# Nanobody mutations at a cupin interface

The target is a cupin from Gammaproteobacteria.

Target sequence: MNLSVENLAQVFAVLKPDLSVQQVVNEPSLYADLDKNYAGFKDHVLIAVHDFTQDWPTWECHPAGDEIVVLLAGHCEFILKTDSGDQSLLLDQQGSYVVVPKGIWHTAKIATSAKVLFITPGENTQNAEQPESR

Starting nanobody, numbered sequentially along the chain: EVQLVESGGGLVQPGGSLTLSCAASGSISIFDVMAWYRQAPGKKRELVAGIYSNGVTSYMDSVKGRFTISRDNAKNSVYLQMNSLRAEDTAVYYCAAGFRYLALGEDGFPYWGQGTLVTVSS

Backbone model:
Amino acid sequence: MNLSVENLAQVFAVLKPDLSVQQVVNEPSLYADLDKNYAGFKDHVLIAVHDFTQDWPTWECHPAGDEIVVLLAGHCEFILKTDSGDQSLLLDQQGSYVVVPKGIWHTAKIATSAKVLFITPGENTQNAEQPESR
Amino acid sequence: EVQLVESGGGLVQPGGSLTLSCAASGSISIFDVMAWYRQAPGKKRELVAGIYSNGVTSYMDSVKGRFTISRDNAKNSVYLQMNSLRAEDTAVYYCAAGFRYLALGEDGFPYWGQGTLVTVSS
């Protein structure tokens, strides 16, 4: 076991079903490695930090569980598709967070920049253009 | 609408080199990640190399030290330099571009080229 301080923007954490943690480097091979190396990410949670400087061009959905989204810096607006229409949730204070319920399509609007922590049950995560943006 | 077009494939002897190019019809600066995938006959398509917009790269284990991915935002192009080619590198190579870091596998790449064939044969 190697004890070290890491930065979640560079080294993500995978919380495994047995509650142990595997650290994974944030690099492009991640796209293939998470699906392949963790049994389709069944019952796994990805803990990651991303920096954004532009609106998300697509919507995303996590059917396997609820996602926690925490603002660490900057500002962002999350748009969730609910039964009563799109709901806008503004994150504008450090530490502000929202819970995105499983199966709820969501996207983000970024006026300037945001640093965001995601705690995501990643199994079968989906992406789509929505709704008539193209 | 952004289109990706690969070029540079061909027939090469073992130990040889090729440079693949992927030209975009628009700015590649909008993509968080660009990647090269390959698919050999009868096999699943697999990630070969990727590059983030900030320049961070990664490679599948079997190509580390032999292949180099790079991007040139001024030319809206991504390249794959392939050295020390082996028979198992024979495949159709695809350029892909995407926006989401959390998508697993190919679902993170909404844009794909048509592919360019690389054949490594004596």
């Amino acid at each position: 076991m190697n004890l070290s301080v890491e930065n979640l923007a560079q080294v993500f954490a995978v919380l495994k079903p047995d509650l142990s943690v595997q650290q994974v480097v944030n690099e492009p091979s991640l796209y293939a490695d998470l699906d392949k190396n963790y049994a389709g990410f069944k019952d796994h949670v990805l803990i990651a930090v991303h920096d954004f400087t532009q609106d998300w061009p697509t919507w995303e959905c996590h059917p396997a569980g609820d996602e926690i989204v925490v603002l660490l810096a900057g500002h962002c607006e999350f748009i969730l598709k609910t039964d009563s229409g799109d709901q806008s949730l503004l994150l504008d204070q450090q530490g502000s967070y929202v819970v995105v319920p499983k199966g709820i399509w969501h996207t983000a609007k970024i006026a300037t920049s945001a640093k965001v922590l995601f705690i995501t049950p990643g199994e079968n995560t989906q992406n789509a253009e929505q709704p008539e943006s193209r | 609408e952004v289109q990706l077009v690969e070029s540079g494939g061909g027939l090469v002897q073992p130990g040889g080199s090729l440079t693949l190019s992927c030209a975009a019809s628009g700015s590649i600066s909008i993509f968080d990640v660009m990647a090269w995938y390959r698919q050999a006959p009868g096999k699943k398509r697999e990630l070969v190399a990727g590059i983030y917009s900030n320049g961070v790269t990664s490679y599948m284990d079997s190509v580390k030290g032999r292949f180099t991915i790079s991007r040139d935002n001024a030319k809206n192009s991504v390249y794959l330099q392939m050295n020390s080619l082996r028979a198992e590198d024979t495949a159709v190579y695809y350029c892909a571009a995407g926006f989401r870091y959390l998508a697993l596998g190919e679902d993170g790449f909404p844009y794909w080229g048509q592919g360019t064939l690389v054949t490594v044969s004596s």

All structures and effects on binding are computed predictions, not measurements.

## Trial 1: Tyr52 to Ile

With the starting nanobody as the template, mutating Tyr52 to Ile in CDR2 is predicted to be harmful. The tyrosine lies against target Asn26, Glu27 and Pro28, hydrogen bonding to Asn26 and the Glu27 backbone. Isoleucine still meets Glu27 and Pro28, but its side chain cannot form those bonds, which probably explains the loss. Binder Ser58 also loses its Glu27 contact and a hydrogen bond to target Ser29.

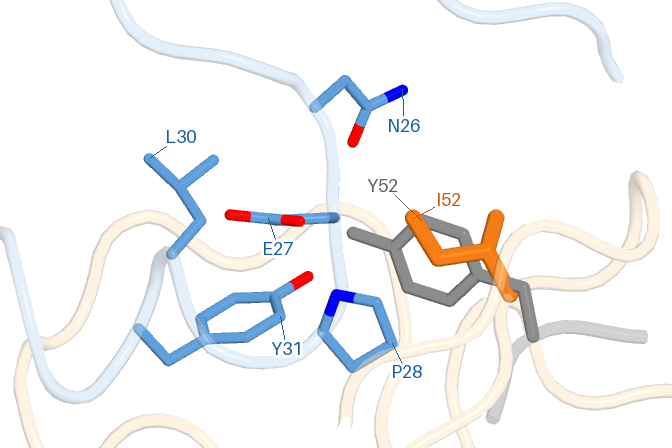
Tyr52 to Ile, with the old side chain in gray, the new one in orange and target residues, including Asn26, Glu27 and Pro28, in blue. Each close-up shows one of several predicted models, with close polar atoms joined by dashes; the text follows the consensus of the predictions, so the two can differ.

## Trial 2: Tyr52 to Arg

The calculation strongly disfavors Tyr52 to Arg. The complex cannot be modelled reliably, so there are no new contacts to compare. A flexible, charged chain may be a poor substitute for a flat ring tipped with a hydroxyl, even beside the acidic target Glu27.

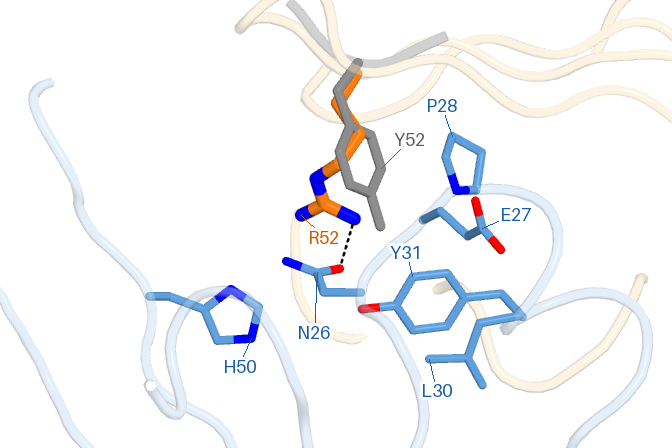
Tyr52 to Arg, shown with target Asn26, Glu27, Pro28 and Tyr31.

## Trial 3: Arg100 to Lys and Leu104 to Ile

Two CDR3 mutations, Arg100 to Lys and Leu104 to Ile, together come out ahead in the prediction, and this design becomes the template. Arg100 forms a salt bridge with target Glu60 and rests on Trp56, whereas lysine lies along His50 and Phe52 and hydrogen bonds to the Asp51 backbone. Residue 104 keeps target Phe41 while exchanging Leu34 and Asp35 for Leu46 and Gly122. Binder Ala103 also gains contact with target Tyr31. The loop may sit better overall despite some lost hydrogen bonds, but neither mutation can be credited alone.

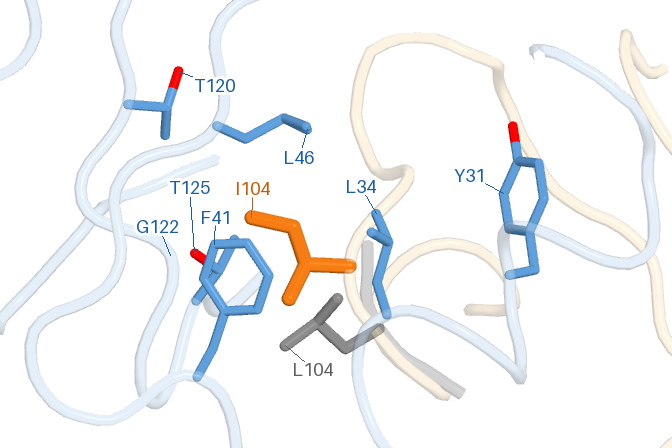
Leu104 to Ile, shown with target Leu34, Phe41, Leu46 and Gly122.

## Trial 4: Leu102 to Ile

Leu102 to Ile in CDR3 falls behind the template in the prediction. Leucine touches target Glu60 and Asn127, while isoleucine reaches only Asn127. Branching nearer the backbone may fit this site less well, and a new contact between binder Val33 and target Pro28 does not compensate.

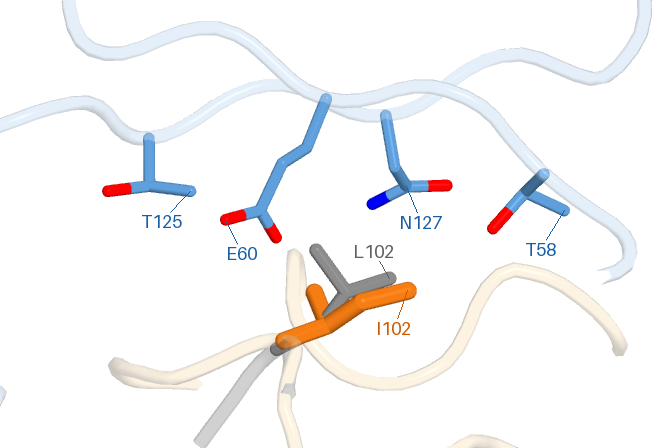
Leu102 to Ile, shown with target Thr58, Glu60, Thr125 and Asn127.

## Trial 5: Thr57 to Met

In CDR2, Thr57 to Met is disfavored by the calculation. Threonine only grazes target Pro28, and the longer methionine merely brushes Glu27 and Pro28. Farther away, binder Lys100 loses its backbone hydrogen bond to target Tyr31. The local contacts offer no clear explanation.

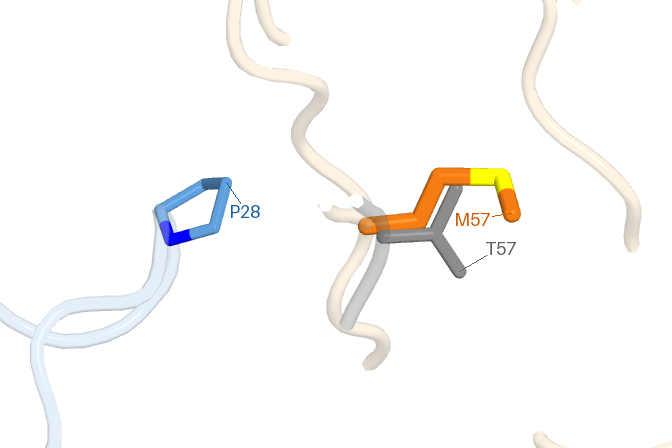
Thr57 to Met, shown with target Pro28.

## Trial 6: Leu102 to Glu

Changing Leu102 to Glu is predicted to be very harmful. A nonpolar CDR3 side chain touching target Glu60 and Asn127 gives way to a carboxylate close to Glu60, where the like charges probably repel. Binder Val33, Phe99 and Ala103 also lose interactions with target Tyr31, suggesting that the disturbance spreads.

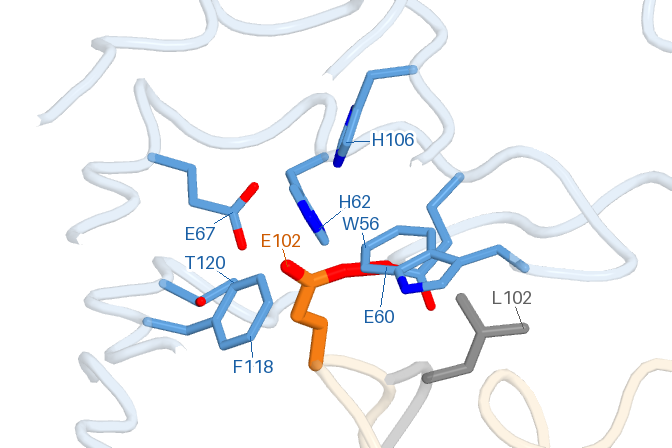
Leu102 to Glu, with the old binder laid onto the new pose near target Trp56, Glu60, His62 and Phe118.

## Trial 7: Ile51 to Leu, Tyr52 to Phe and Ser58 to Leu

The CDR2 combination of Ile51 to Leu, Tyr52 to Phe and Ser58 to Leu comes out far behind in the prediction. In the template, Ile51 hardly reaches the target, but Tyr52 and Ser58 hydrogen bond to its Asn26 to Ser29 segment. The variant has no trustworthy placement on the target. Removal of both hydroxyls is a plausible cause, although the individual effects cannot be separated.

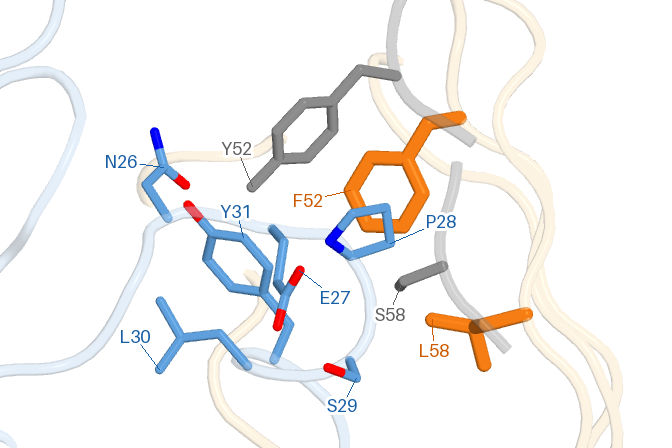
Tyr52 to Phe and Ser58 to Leu, shown with target Asn26 through Tyr31.

## Trial 8: Tyr101 to Pro

Tyr101 to Pro in CDR3 is predicted to be helpful and is carried into the template. Tyrosine contacts target Phe52, Trp56 and Pro57 and hydrogen bonds to Thr58. Proline gives up that bonding and sits among Phe52, Trp56 and Phe118. Its compact ring probably suits this aromatic cluster and may also stiffen the loop. Elsewhere, binder Val33, Phe99 and Lys100 lose interactions with target Tyr31 as binder Leu102 comes against it, and binder Ser58 regains a hydrogen bond to target Ser29.

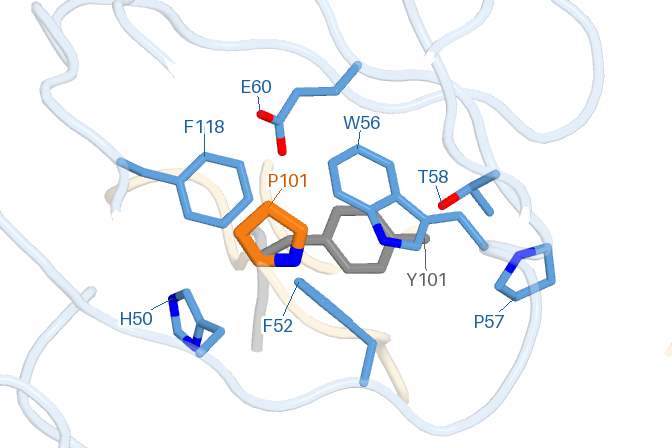
Tyr101 to Pro, shown with target Phe52, Trp56, Thr58 and Phe118.

## Trial 9: Thr57 to Val and Tyr111 to Phe

Pairing Thr57 to Val in CDR2 with Tyr111 to Phe in CDR3 is predicted to be harmless but brings no clear gain, so the template stays. Residue 57 remains at the fringe of target Glu27 and Pro28. Phenylalanine keeps the tyrosine's contact with target Glu129 without the hydrogen bond, suggesting that this bond contributes little.

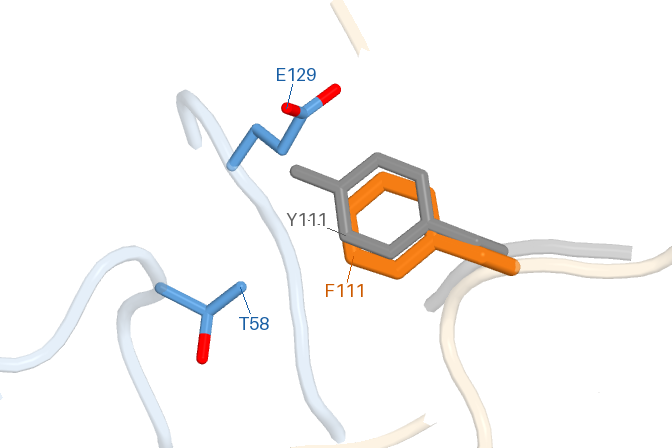
Tyr111 to Phe, shown with target Thr58 and Glu129.

## Trial 10: Ser58 to Tyr

Ser58 to Tyr in CDR2 is heavily disfavored by the calculation. Serine fits against target Glu27 and hydrogen bonds to Ser29. The variant docks differently, placing the tyrosine on target Pro57 and Thr58. The original site probably lacks room for so large a ring.

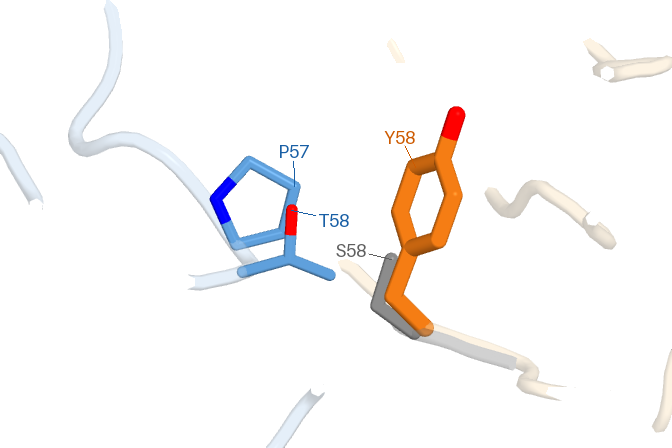
Ser58 to Tyr, with the old binder laid onto the new pose beside target Pro57 and Thr58.

## Trial 11: Asp107 to Tyr

The prediction puts Asp107 to Tyr, in CDR3, behind the template. Aspartate only skims target Thr125 and Asn127. With tyrosine, the backbone hydrogen bonds to Asn127, and binder Pro101 gains contact with target His50. These added contacts do not explain the poorer result.

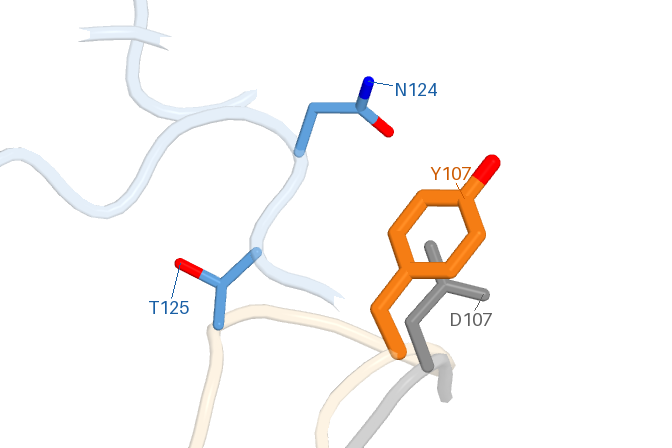
Asp107 to Tyr, shown with target Asn124 and Thr125.

## Trial 12: Ile30 to Gln and Phe99 to Trp

Together, Ile30 to Gln in CDR1 and Phe99 to Trp in CDR3 are predicted to be harmful. Residue 30 keeps its backbone hydrogen bond to target Gln54. Phe99 rests on target Pro57 and Thr58, whereas tryptophan leaves Thr58 and spreads over Phe52, Gln54, Trp56 and Pro57. The broader contact gives no evident reason for the decline, and neither mutation is tested alone.

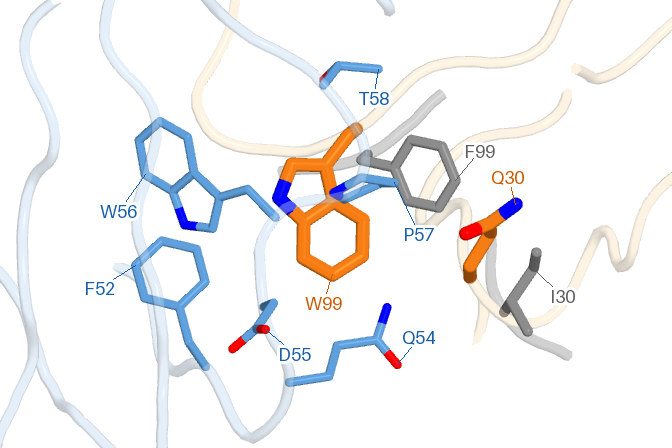
Phe99 to Trp and Ile30 to Gln, shown with target Phe52, Gln54, Trp56 and Pro57.

## Trial 13: Phe99 to Asn and Lys100 to Arg

The calculation disfavors the CDR3 pair Phe99 to Asn and Lys100 to Arg. Asparagine stays on target Pro57 and hydrogen bonds to Thr58. Arginine loses the lysine's hold on target His50 and the Asp51 backbone, making only glancing contact with Phe52 and Trp56. Binder Pro101 also parts from Phe52. A looser fit against the aromatic cluster may be responsible, through either mutation or both.

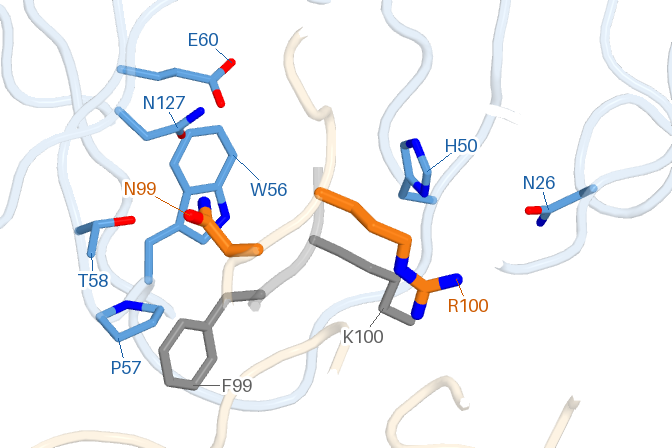
Lys100 to Arg and Phe99 to Asn, shown with target His50, Trp56, Pro57 and Thr58.

## Trial 14: Ile30 to Ser, Gly105 to Arg and Glu106 to Lys

Ile30 to Ser in CDR1, with Gly105 to Arg and Glu106 to Lys in CDR3, comes out far ahead in the prediction, and all three enter the template. Residue 30 loses its backbone hydrogen bond to target Gln54. Residue 105 trades a backbone bond with target Tyr31 for a hydrogen bond to Asn127. Glu106 has no consistent partner, while lysine lightly touches target Asp35 and Asn124. Binder Val33 and Phe99 re-engage Tyr31, and binder Pro101 meets target His50. Added positive charge may suit this acidic target, or the loop may settle better, but no single mutation is isolated.

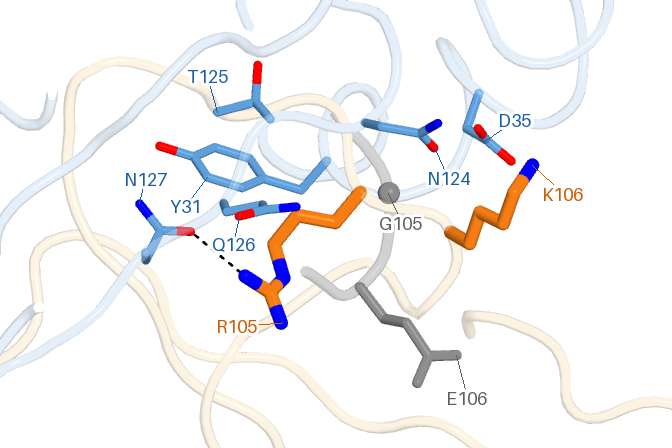
Gly105 to Arg and Glu106 to Lys, shown with target Tyr31, Asp35, Asn124 and Asn127.

## Trial 15: Ile104 to Leu

Reverting Ile104 to Leu in CDR3 is predicted to be very harmful. Both side chains contact target Leu34, Phe41, Leu46 and Gly122, but leucine loses Asp35 and a backbone-to-backbone hydrogen bond with Thr125. Binder Tyr52 also separates from target Tyr31, and binder Leu102 from Leu34. In this template, the shape of isoleucine appears to position the surrounding loop.

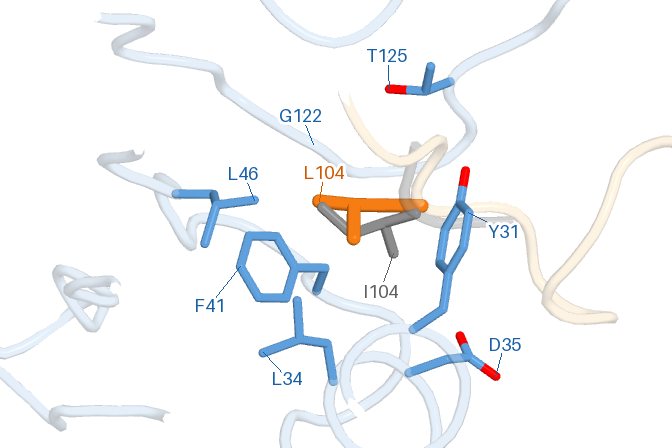
Ile104 to Leu, shown with target Leu34, Asp35, Phe41, Leu46 and Thr125.

## The resulting design

The best design is that of trial 14, which is predicted to bind far better than the starting nanobody.

Final sequence: EVQLVESGGGLVQPGGSLTLSCAASGSISSFDVMAWYRQAPGKKRELVAGIYSNGVTSYMDSVKGRFTISRDNAKNSVYLQMNSLRAEDTAVYYCAAGFKPLAIRKDGFPYWGQGTLVTVSS

It carries Ile30 to Ser, Arg100 to Lys, Tyr101 to Pro, Leu104 to Ile, Gly105 to Arg and Glu106 to Lys, and its interface is modelled with confidence.

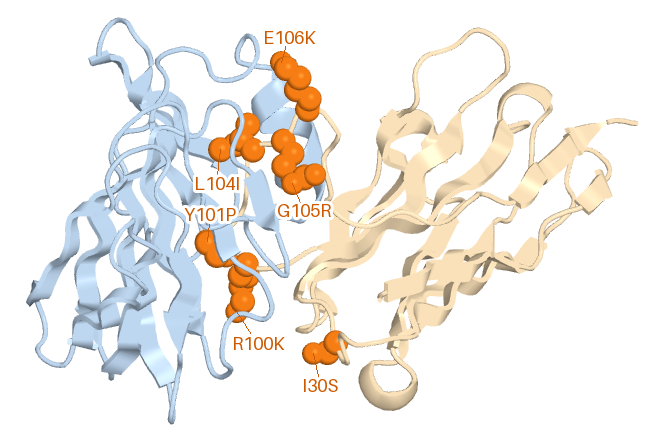
The whole final complex, with the target in pale blue, the binder in pale orange and side chains that differ from the start as orange spheres.

## What the predictions favor

The predictions favor a CDR3 whose nonpolar residues closely match the target in shape. Pro101 fits among target His50, Phe52, Trp56 and Phe118. Leu102 ends up against target Phe12, Leu30, Tyr31, Leu34 and Leu46, while binder Ile104 fills the neighboring patch around Phe41. Exchanging leucine and isoleucine at either position is disfavored in the templates tested. Around this core, the favored design has Phe99 on target Pro57, Lys100 reaching the target Asp51 backbone, and basic residues at 105 and 106, although these choices are tested only in combinations.

In CDR2, the calculation prefers an aromatic ring with a hydroxyl at 52 and a small hydrogen-bonding serine at 58, both facing target Asn26 to Ser29. More peripheral binder positions tolerate conservative changes, as with Val57 and Phe111 together.

The predictions argue against replacing Tyr52, adding bulk at 58 or placing an acid at 102. Met57 and Tyr107, larger side chains at the edge of the interface, are also disfavored, so additional contact alone is a poor guide to a better design.